# Mutating a minibinder against a Stage 0 sporulation protein A homolog

Burying a hydrophobic side chain is usually favorable, whereas burying an unpaired charge is costly. A binder must reconcile the two on this Stage 0 sporulation protein A homolog from unclassified Lachnospiraceae, where the site mixes aliphatic and aromatic groups with acids and bases. All structures and effects on binding described here are computed, not measured.

Target sequence: MSRTGKKVMVVDDMPTILEEAKTAIGDRYDFEGAESGGEAIEKARSMRPDIIFIDMHMPDMNGITCMQAIHRIPHMENVPILITMNDVSVITKARAYDHGAIDFLQKPFIMENMFRKIDMHLKLAEVGYLYR

Starting binder: DEKRDILKDLLENVREHIEVYEVMKGKGNNPSLYSNLIFKVRELYKDIEEALDNISSDDEKMEKKIRYLLERFARILQAFFNRTR

Folding the sequences together gives this model.
């Protein structure tokens, strides 16, 4: 069990990316990995992660489609979702935000950046996310 | 310290939203909405900078200030996400 009791789910079809994220998170948060969009949606129904990182490009569905499906799950409508991507151009960021992402994270993961994003968005959720 | 780190993280996130909103305004769709969002997020940016410059040792006061700034950001995010509904 993590020190915070908060669950972070990372969705990426590459197992090495999931292992890197698990290592980065350590024991600070509870880690759950998903190797596909379909797996992520199923796990979100049962596990109710507190924050989700979703890779933009996966074989079964793109990250935006996955995000929209998760937001349709009861009690997950307002879960903070960040899109992870290699290309962080402002145009690409605007597209992710336009479809409901709260933020983004550039790959490859830099541990400090991931922690800052998790901490910030969990705090925003705590202060009563106004769009619910 | 922890409060400084929170404010620095908030400042960076707010700055990123300014950049995105400017791009979206430049696309020409609903420019008055994005002008309003840009105004609000730039005011928030200035207030976060001021808080960073004036960090107080009074923990209770700083926690209230940080919470207020976070709530303002949450309201901007709500307006942004509701633009398509």
């Amino acid at each position: 069990m993590s020190r915070t009791g908060k669950k972070v789910m990372v969705v990426d079809d590459m197992p090495t990316i999931l292992e890197e994220a698990k290592t980065a998170i350590g024991d600070r948060y509870d880690f759950e990995g998903a190797e596909s969009g379909g797996e992520a949606i199923e796990k979100a129904r049962s596990m109710r992660p507190d924050i989700i990182f979703i890779d933009m490009h996966m074989p079964d569905m793109n990250g935006i489609t996955c995000m929209q499906a998760i937001h349709r799950i009861p009690h997950m409508e307002n879960v903070p979702i960040l899109i992870t991507m290699n290309d962080v151009s402002v145009i690409t960021k605007a597209r992710a935000y336009d479809h409901g992402a709260i933020d983004f994270l550039q790959k490859p993961f830099i541990m400090e950046n991931m922690f800052r994003k998790i901490d910030m968005h969990l705090k925003l959720a705590e202060v009563g996310y106004l769009y619910r | 310290d922890e409060k400084r780190d929170i404010l620095k993280d908030l400042l960076e996130n707010v700055r990123e939203h300014i950049e995105v909103y400017e791009v979206m305004k430049g696309k020409g769709n609903n420019p008055s909405l994005y002008s309003n969002l840009i105004f609000k997020v730039r005011e928030l940016y200035k207030d976060i900078e001021e808080a960073l410059d004036n960090i107080s040792s009074d923990d209770e006061k700083m926690e209230k200030k940080i919470r207020y700034l976070l709530e303002r950001f949450a309201r901007i995010l709500q307006a942004f996400f509701n633009r398509t509904r």

The 85-residue binder meets the target through its helices 1 and 3. Residues numbered 90 and above are the target's; lower numbers are the binder's unless marked otherwise. Each trial is compared with the template, the best design so far. Because mutations come in groups, explanations are inferences.

## Trial 1: N13M, M24F and K27R

N13M, M24F and K27R are predicted to stabilize the complex and are carried forward. In helix 1, M13 trades a hydrogen bond to K117 for packing against H121, F24 adds Y97 to its neighbors A94 and D98, and R27 gains a salt bridge to D98. These gains may outweigh the lost E16–K117 salt bridge.

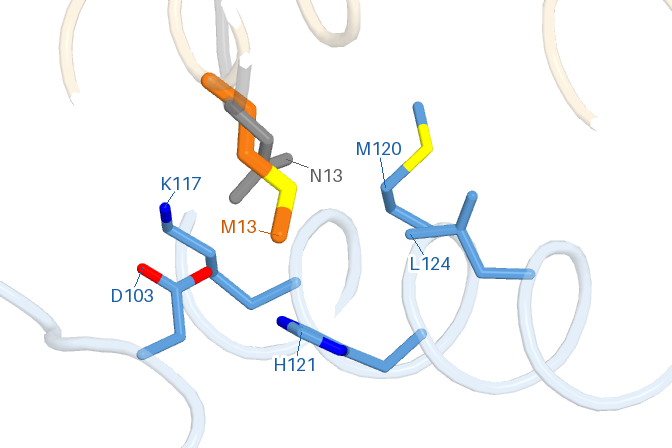
N13M near target D103, K117, M120, H121 and L124, with the old side chain gray, the new one orange and target residues blue. In every panel, a dashed line is a polar contact in that particular model; the discussion ignores those that don't recur across predictions.

## Trial 2: V20F and L77Q

V20F with L77Q is expected to hurt, so the template stands. F20 reaches A94 as well as Y97, but the F24–A94 and R27–D98 contacts disappear, perhaps through crowding. In helix 3, polar Q77 gives up leucine's packing on L130.

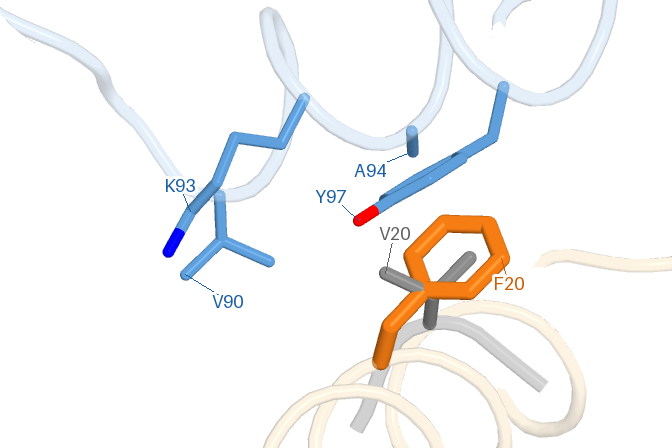
V20F beside target V90, K93, A94 and Y97.

## Trial 3: I6T and L10M

I6T and L10M are expected to help, and both join the template. T6 rests against K123, which isoleucine only grazed, while M10 preserves the M120 contact. A small polar residue may suit the lysine's surroundings, and flexible methionine may fit M120 more closely.

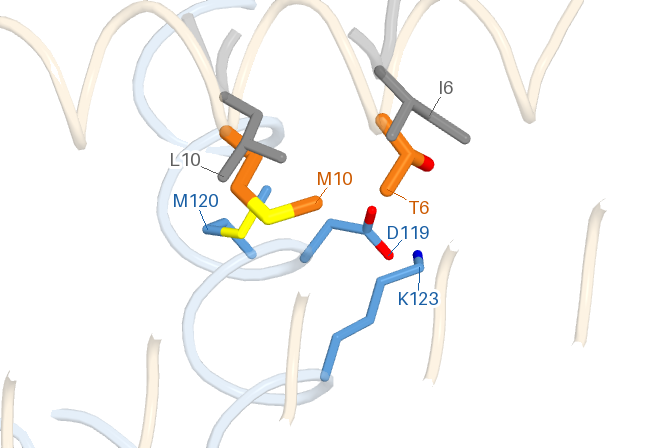
I6T and L10M with target D119, M120 and K123.

## Trial 4: H17W and R75K

H17W and R75K leave predicted stability essentially unchanged and are not adopted. The larger ring at 17 still lies against Y97, and neither basic residue at 75 holds a steady contact. Gains and losses elsewhere apparently cancel.

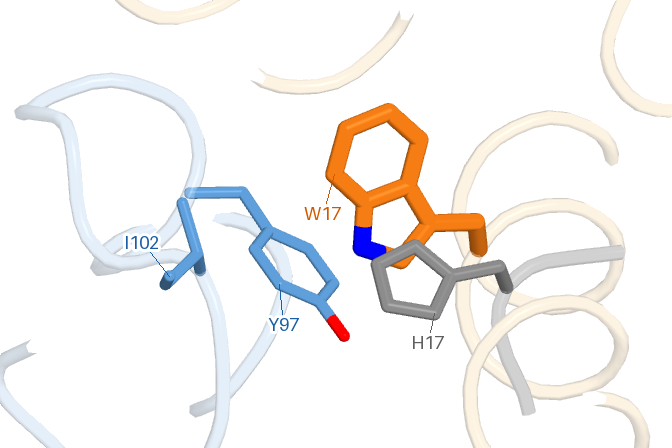
H17W beside target Y97 and I102.

## Trial 5: E2N, E16R and F80N

E2N, E16R and F80N are predicted to destabilize the complex severely and are discarded. R16 removes an acid from beside D103 but finds no partner, and position 2 loses a marginal contact with K123. N80 largely forfeits phenylalanine's packing on Y97, a plausible cost.

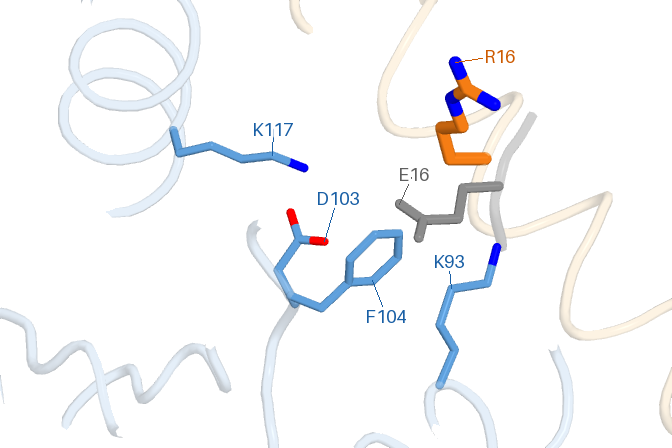
E16R among target K93, D103, F104 and K117.

## Trial 6: E12K, R27S and R83P

E12K, R27S and R83P are expected to hurt and are dropped. Both arginine salt bridges to D98 vanish, and the binder shifts on the target. Proline may also distort the end of helix 3. Position 12 makes no lasting contact with either charge.

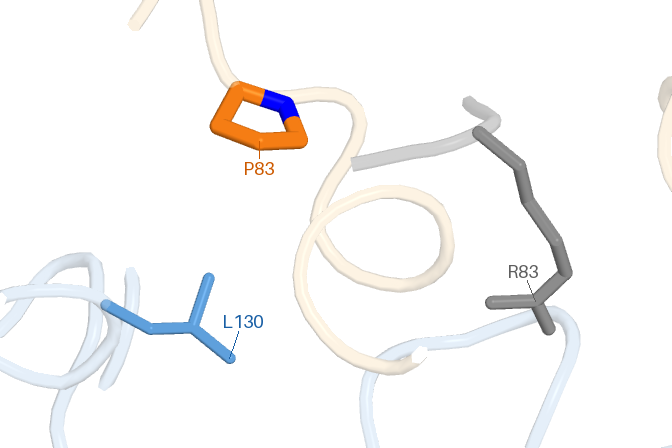
R83P and target L130, with the old binder laid onto the new pose.

## Trial 7: D9A, L70D and R75H

With D9A, L70D and R75H, the prediction is strong destabilization, and the template is retained. A9 still touches R116 but cannot form aspartate's salt bridge. D70 withdraws from K123 and L124, probably because a carboxylate suits this nonpolar contact poorly. H75 only brushes Y129.

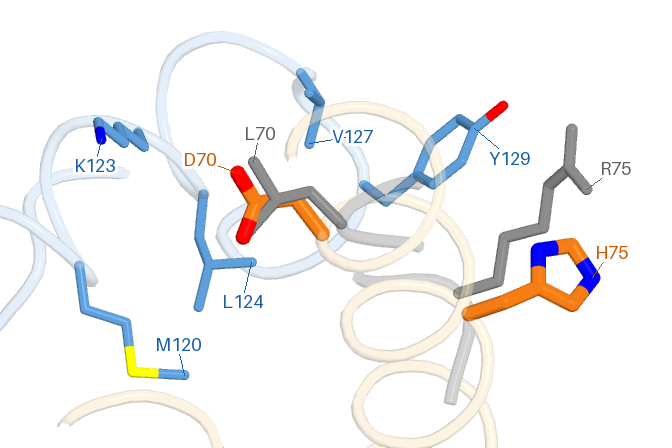
L70D and R75H with target M120, K123, L124, V127 and Y129.

## Trial 8: E19Q and T84L

E19Q and T84L are predicted to stabilize the complex, giving a new template. Position 19 remains peripheral, near V90. L84 packs against D98, where threonine had no steady contact, so its extra reach may extend the interface.

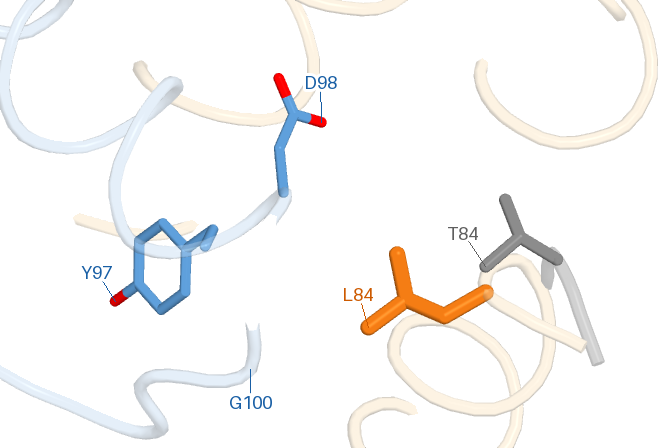
T84L beside target Y97, D98 and G100.

## Trial 9: D9I, M13T and R27Y

D9I, M13T and R27Y are expected to hurt badly and are rejected. I9 packs more widely but surrenders the R116 salt bridge, and Y27 loses the one to D98. The shorter T13 contacts K117 and M120 instead of H121 and L124. The new contacts seem insufficient compensation.

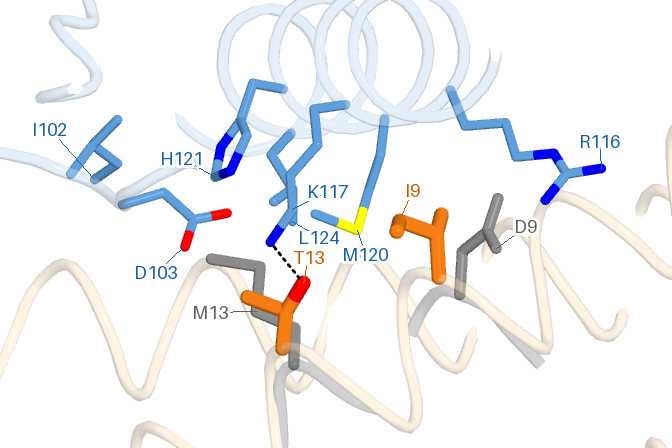
M13T and D9I near target R116, K117, M120, H121 and L124.

## Trial 10: T6V and I18L

Predicted stability falls with T6V and I18L, and neither is kept. V6 meets K123 as threonine did, and position 18 stays off the interface. The H17–Y97 hydrogen bond and F81–L130 contact disappear, but the mutated residues' own contacts do not explain the result.

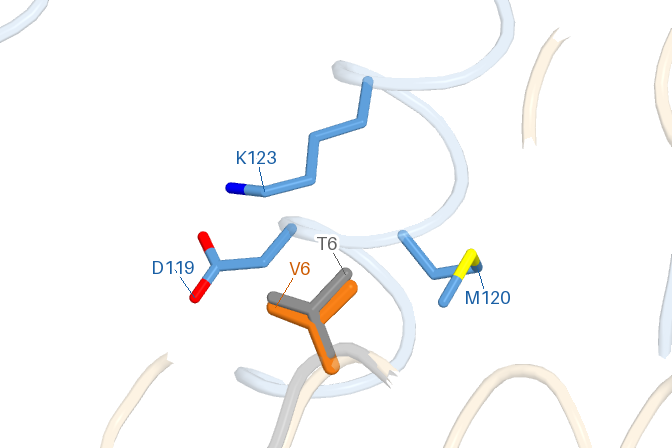
T6V beside target D119, M120 and K123.

## Trial 11: E2K, V23N and Q78E

E2K, V23N and Q78E are predicted to destabilize the complex and are set aside. K2 loses a faint contact with K123, while N23 and E78 still meet V90 and Y129. Placing an amide and a charge against these largely nonpolar partners may be costly.

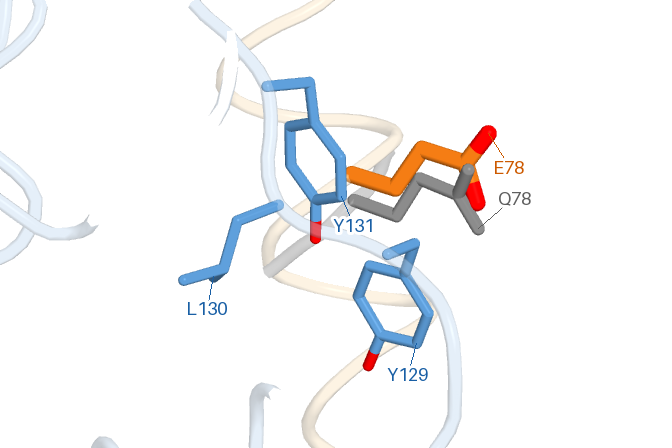
Q78E beside target Y129, L130 and Y131.

## Trial 12: E71D, R75L and L77V

E71D, R75L and L77V are expected to hurt substantially, leaving the template in place. The shortened D71 scarcely reaches V127, V77 loses L124, and L75 loses a slight contact with Y129. Helix 3 appears to need the reach of the longer side chains.

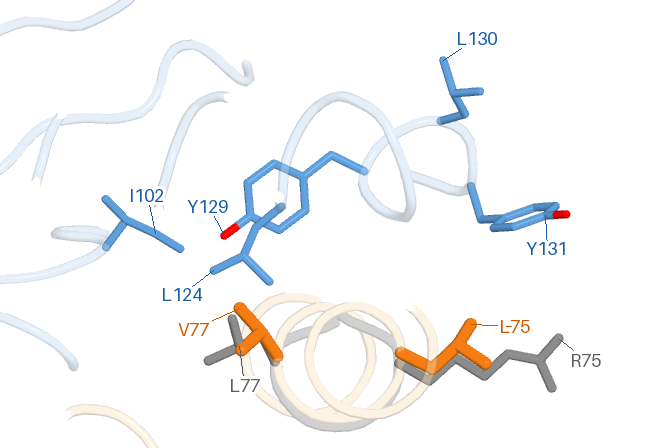
L77V and R75L with target I102, L124, Y129, L130 and Y131.

## Trial 13: E16Y and L77V

Pairing E16Y with L77V is predicted to destabilize the complex sharply, and the pair is dropped. Y16 packs on Y97 and D103 and hydrogen-bonds to the latter, but sacrifices a salt bridge to K93. V77 again misses L124. Either loss could dominate.

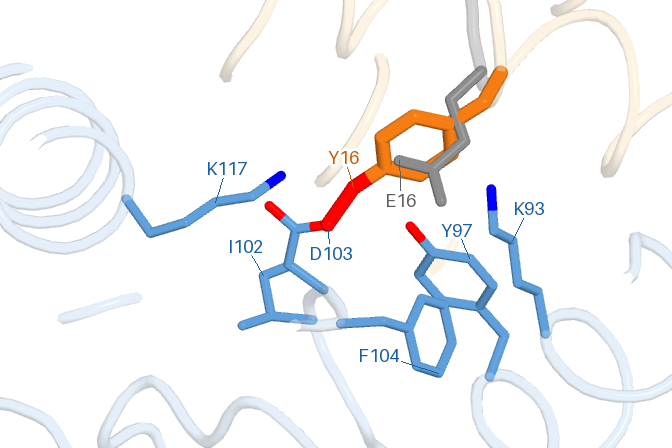
E16Y among target K93, Y97, D103, F104 and K117.

## Trial 14: T6E and F81R

T6E and F81R are expected to hurt and are not retained. E6 adds a salt bridge to K123. However, F81 had packed against Y97, I102 and L130, whereas R81 only skims I102, G100 and target H71. Losing that hydrophobic packing probably outweighs the new ion pair.

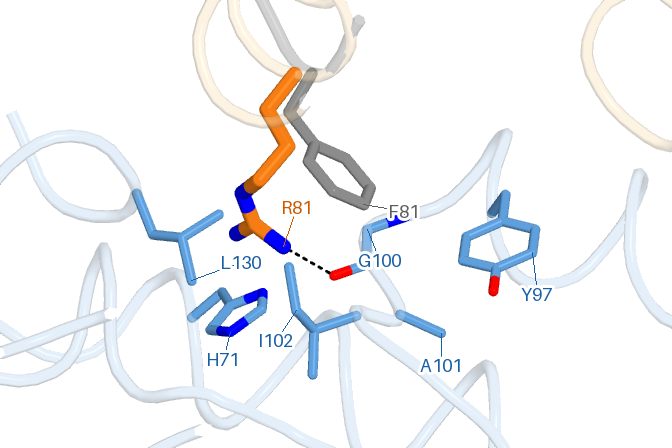
F81R near target H71, Y97, G100, I102 and L130.

## Trial 15: M13F, F24M and F81K

M13F, F24M and F81K are predicted to destabilize the complex, so the template holds. F13 adds D103 and M120 to its contacts, while M24 loses D98. K81 exchanges hydrophobic packing for hydrogen bonds to target N78 and the backbone of target E77, apparently a poor trade.

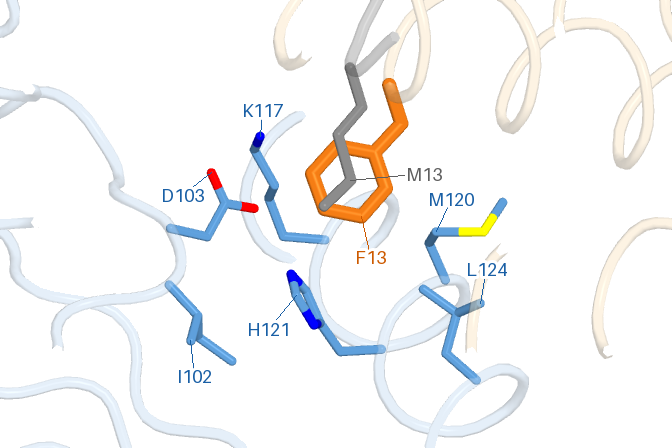
M13F among target D103, M120, H121 and L124.

## Trial 16: R67E and L84F

R67E with L84F is expected to hurt and is discarded. E67 loses arginine's packing on V127. F84 spreads from D98 to H99 and G100, but the R27–D98 salt bridge breaks, possibly because the ring crowds that region.

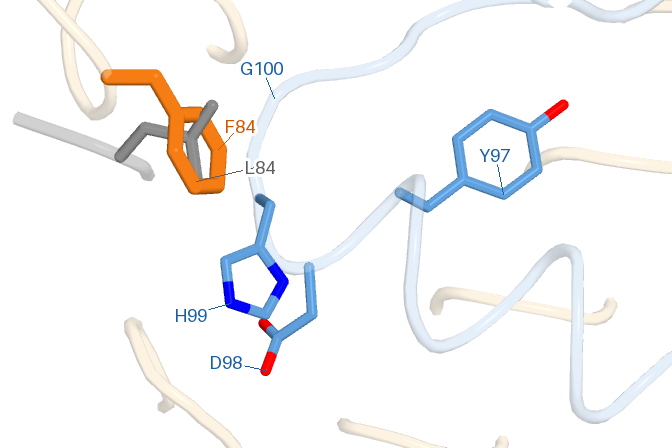
L84F beside target Y97, D98, H99 and G100.

## Trial 17: E16Y and L70I

A large predicted destabilization follows E16Y and L70I, and neither is adopted. I70 preserves contact with K123 and L124, although its branching may alter the fit. Y16 packs on K93 and F104 without a salt bridge. Its recurrence in poor combinations suggests that the acid matters here.

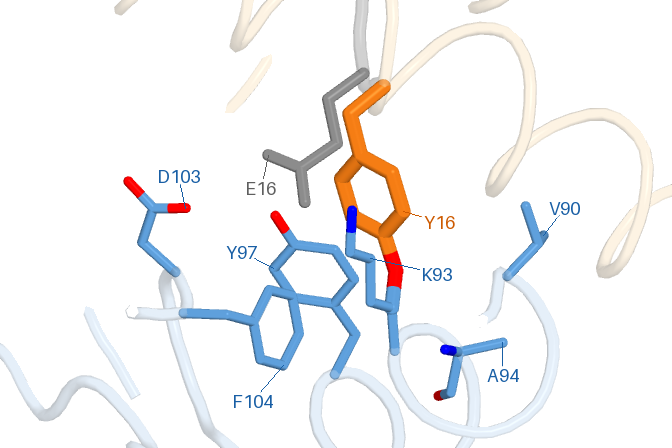
E16Y with target K93, Y97, D103 and F104.

## Trial 18: D5K, V20I and E71Q

D5K, V20I and E71Q are expected to help and become part of the template. One extra carbon lets I20 reach V90 and K93 as well as Y97, perhaps filling space without phenylalanine's bulk. Q71 keeps V127, and K5 comes only lightly against R116. E16 switches its salt bridge from K93 to K117.

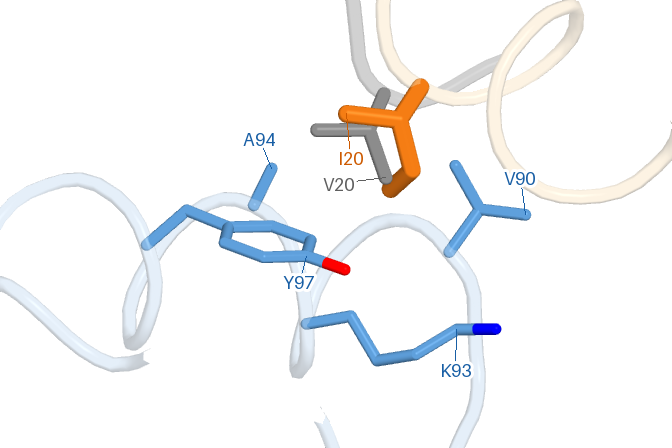
V20I beside target V90, K93, A94 and Y97.

## Trial 19: F24R, Q71W and L77F

F24R, Q71W and L77F are predicted to destabilize the complex greatly and are rejected. R24 pairs with D98 but abandons A94 and Y97. W71 moves from V127 to Y131, and F77 from L124 and Y129 to I102 and H121. Q78 also loses its contacts, suggesting that the larger rings disturb the seating of helix 3.

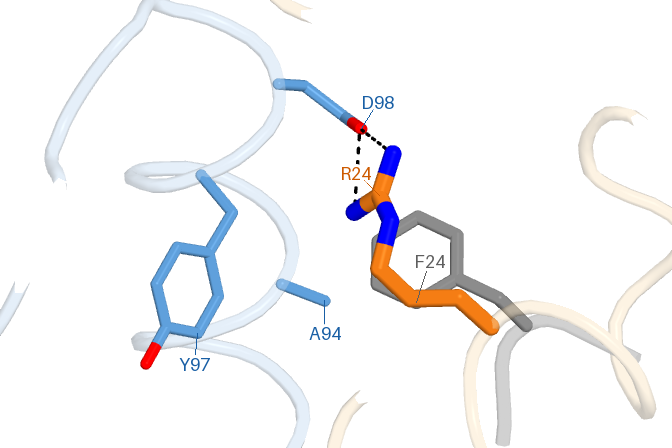
F24R beside target A94, Y97 and D98.

## What the target wants from a binder

The best design is the template from trial 18. It is predicted to form a far more stable complex than the starting binder, with a confidently modelled interface.

Final binder: DEKRKTLKDMLEMVREHIQIYEVFKGRGNNPSLYSNLIFKVRELYKDIEEALDNISSDDEKMEKKIRYLLQRFARILQAFFNRLR

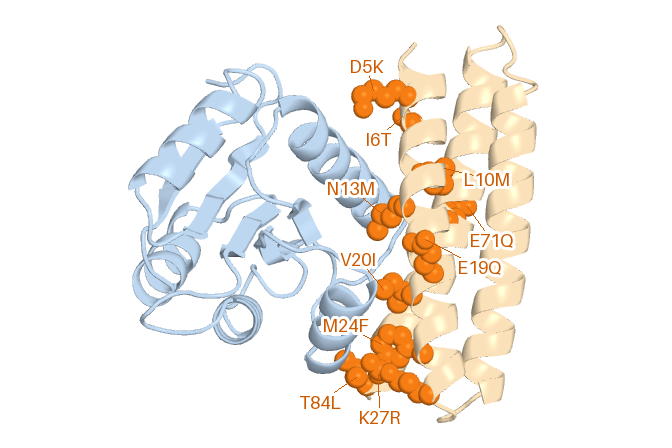
The final complex, with the target pale blue, the binder pale orange and side chains that differ from the start as orange spheres.

Although no mutation is tested alone, the predictions favor a hydrophobic center bordered by paired charges. On helix 1, they favor methionines at 10 and 13 against M120 and L124, and isoleucine at 20, valine at 23 and phenylalanine at 24 over V90, A94 and Y97. On helix 3, they favor leucines at 70 and 77 against the stretch from K123 to Y129, and phenylalanines at 80 and 81 against Y97 and I102.

Around this center, the preferred designs keep acids at 9 and 16 for R116 and K117, and arginine at 27 for D98. They place threonine at 6 beside K123, and long polar side chains at 67, 71 and 78 against V127, Y129 and L130. The predictions disfavor combinations that remove those salt bridges, put charges at 24, 70 or 81, replace leucine at 77, or introduce bulky rings at 16, 20 or 71.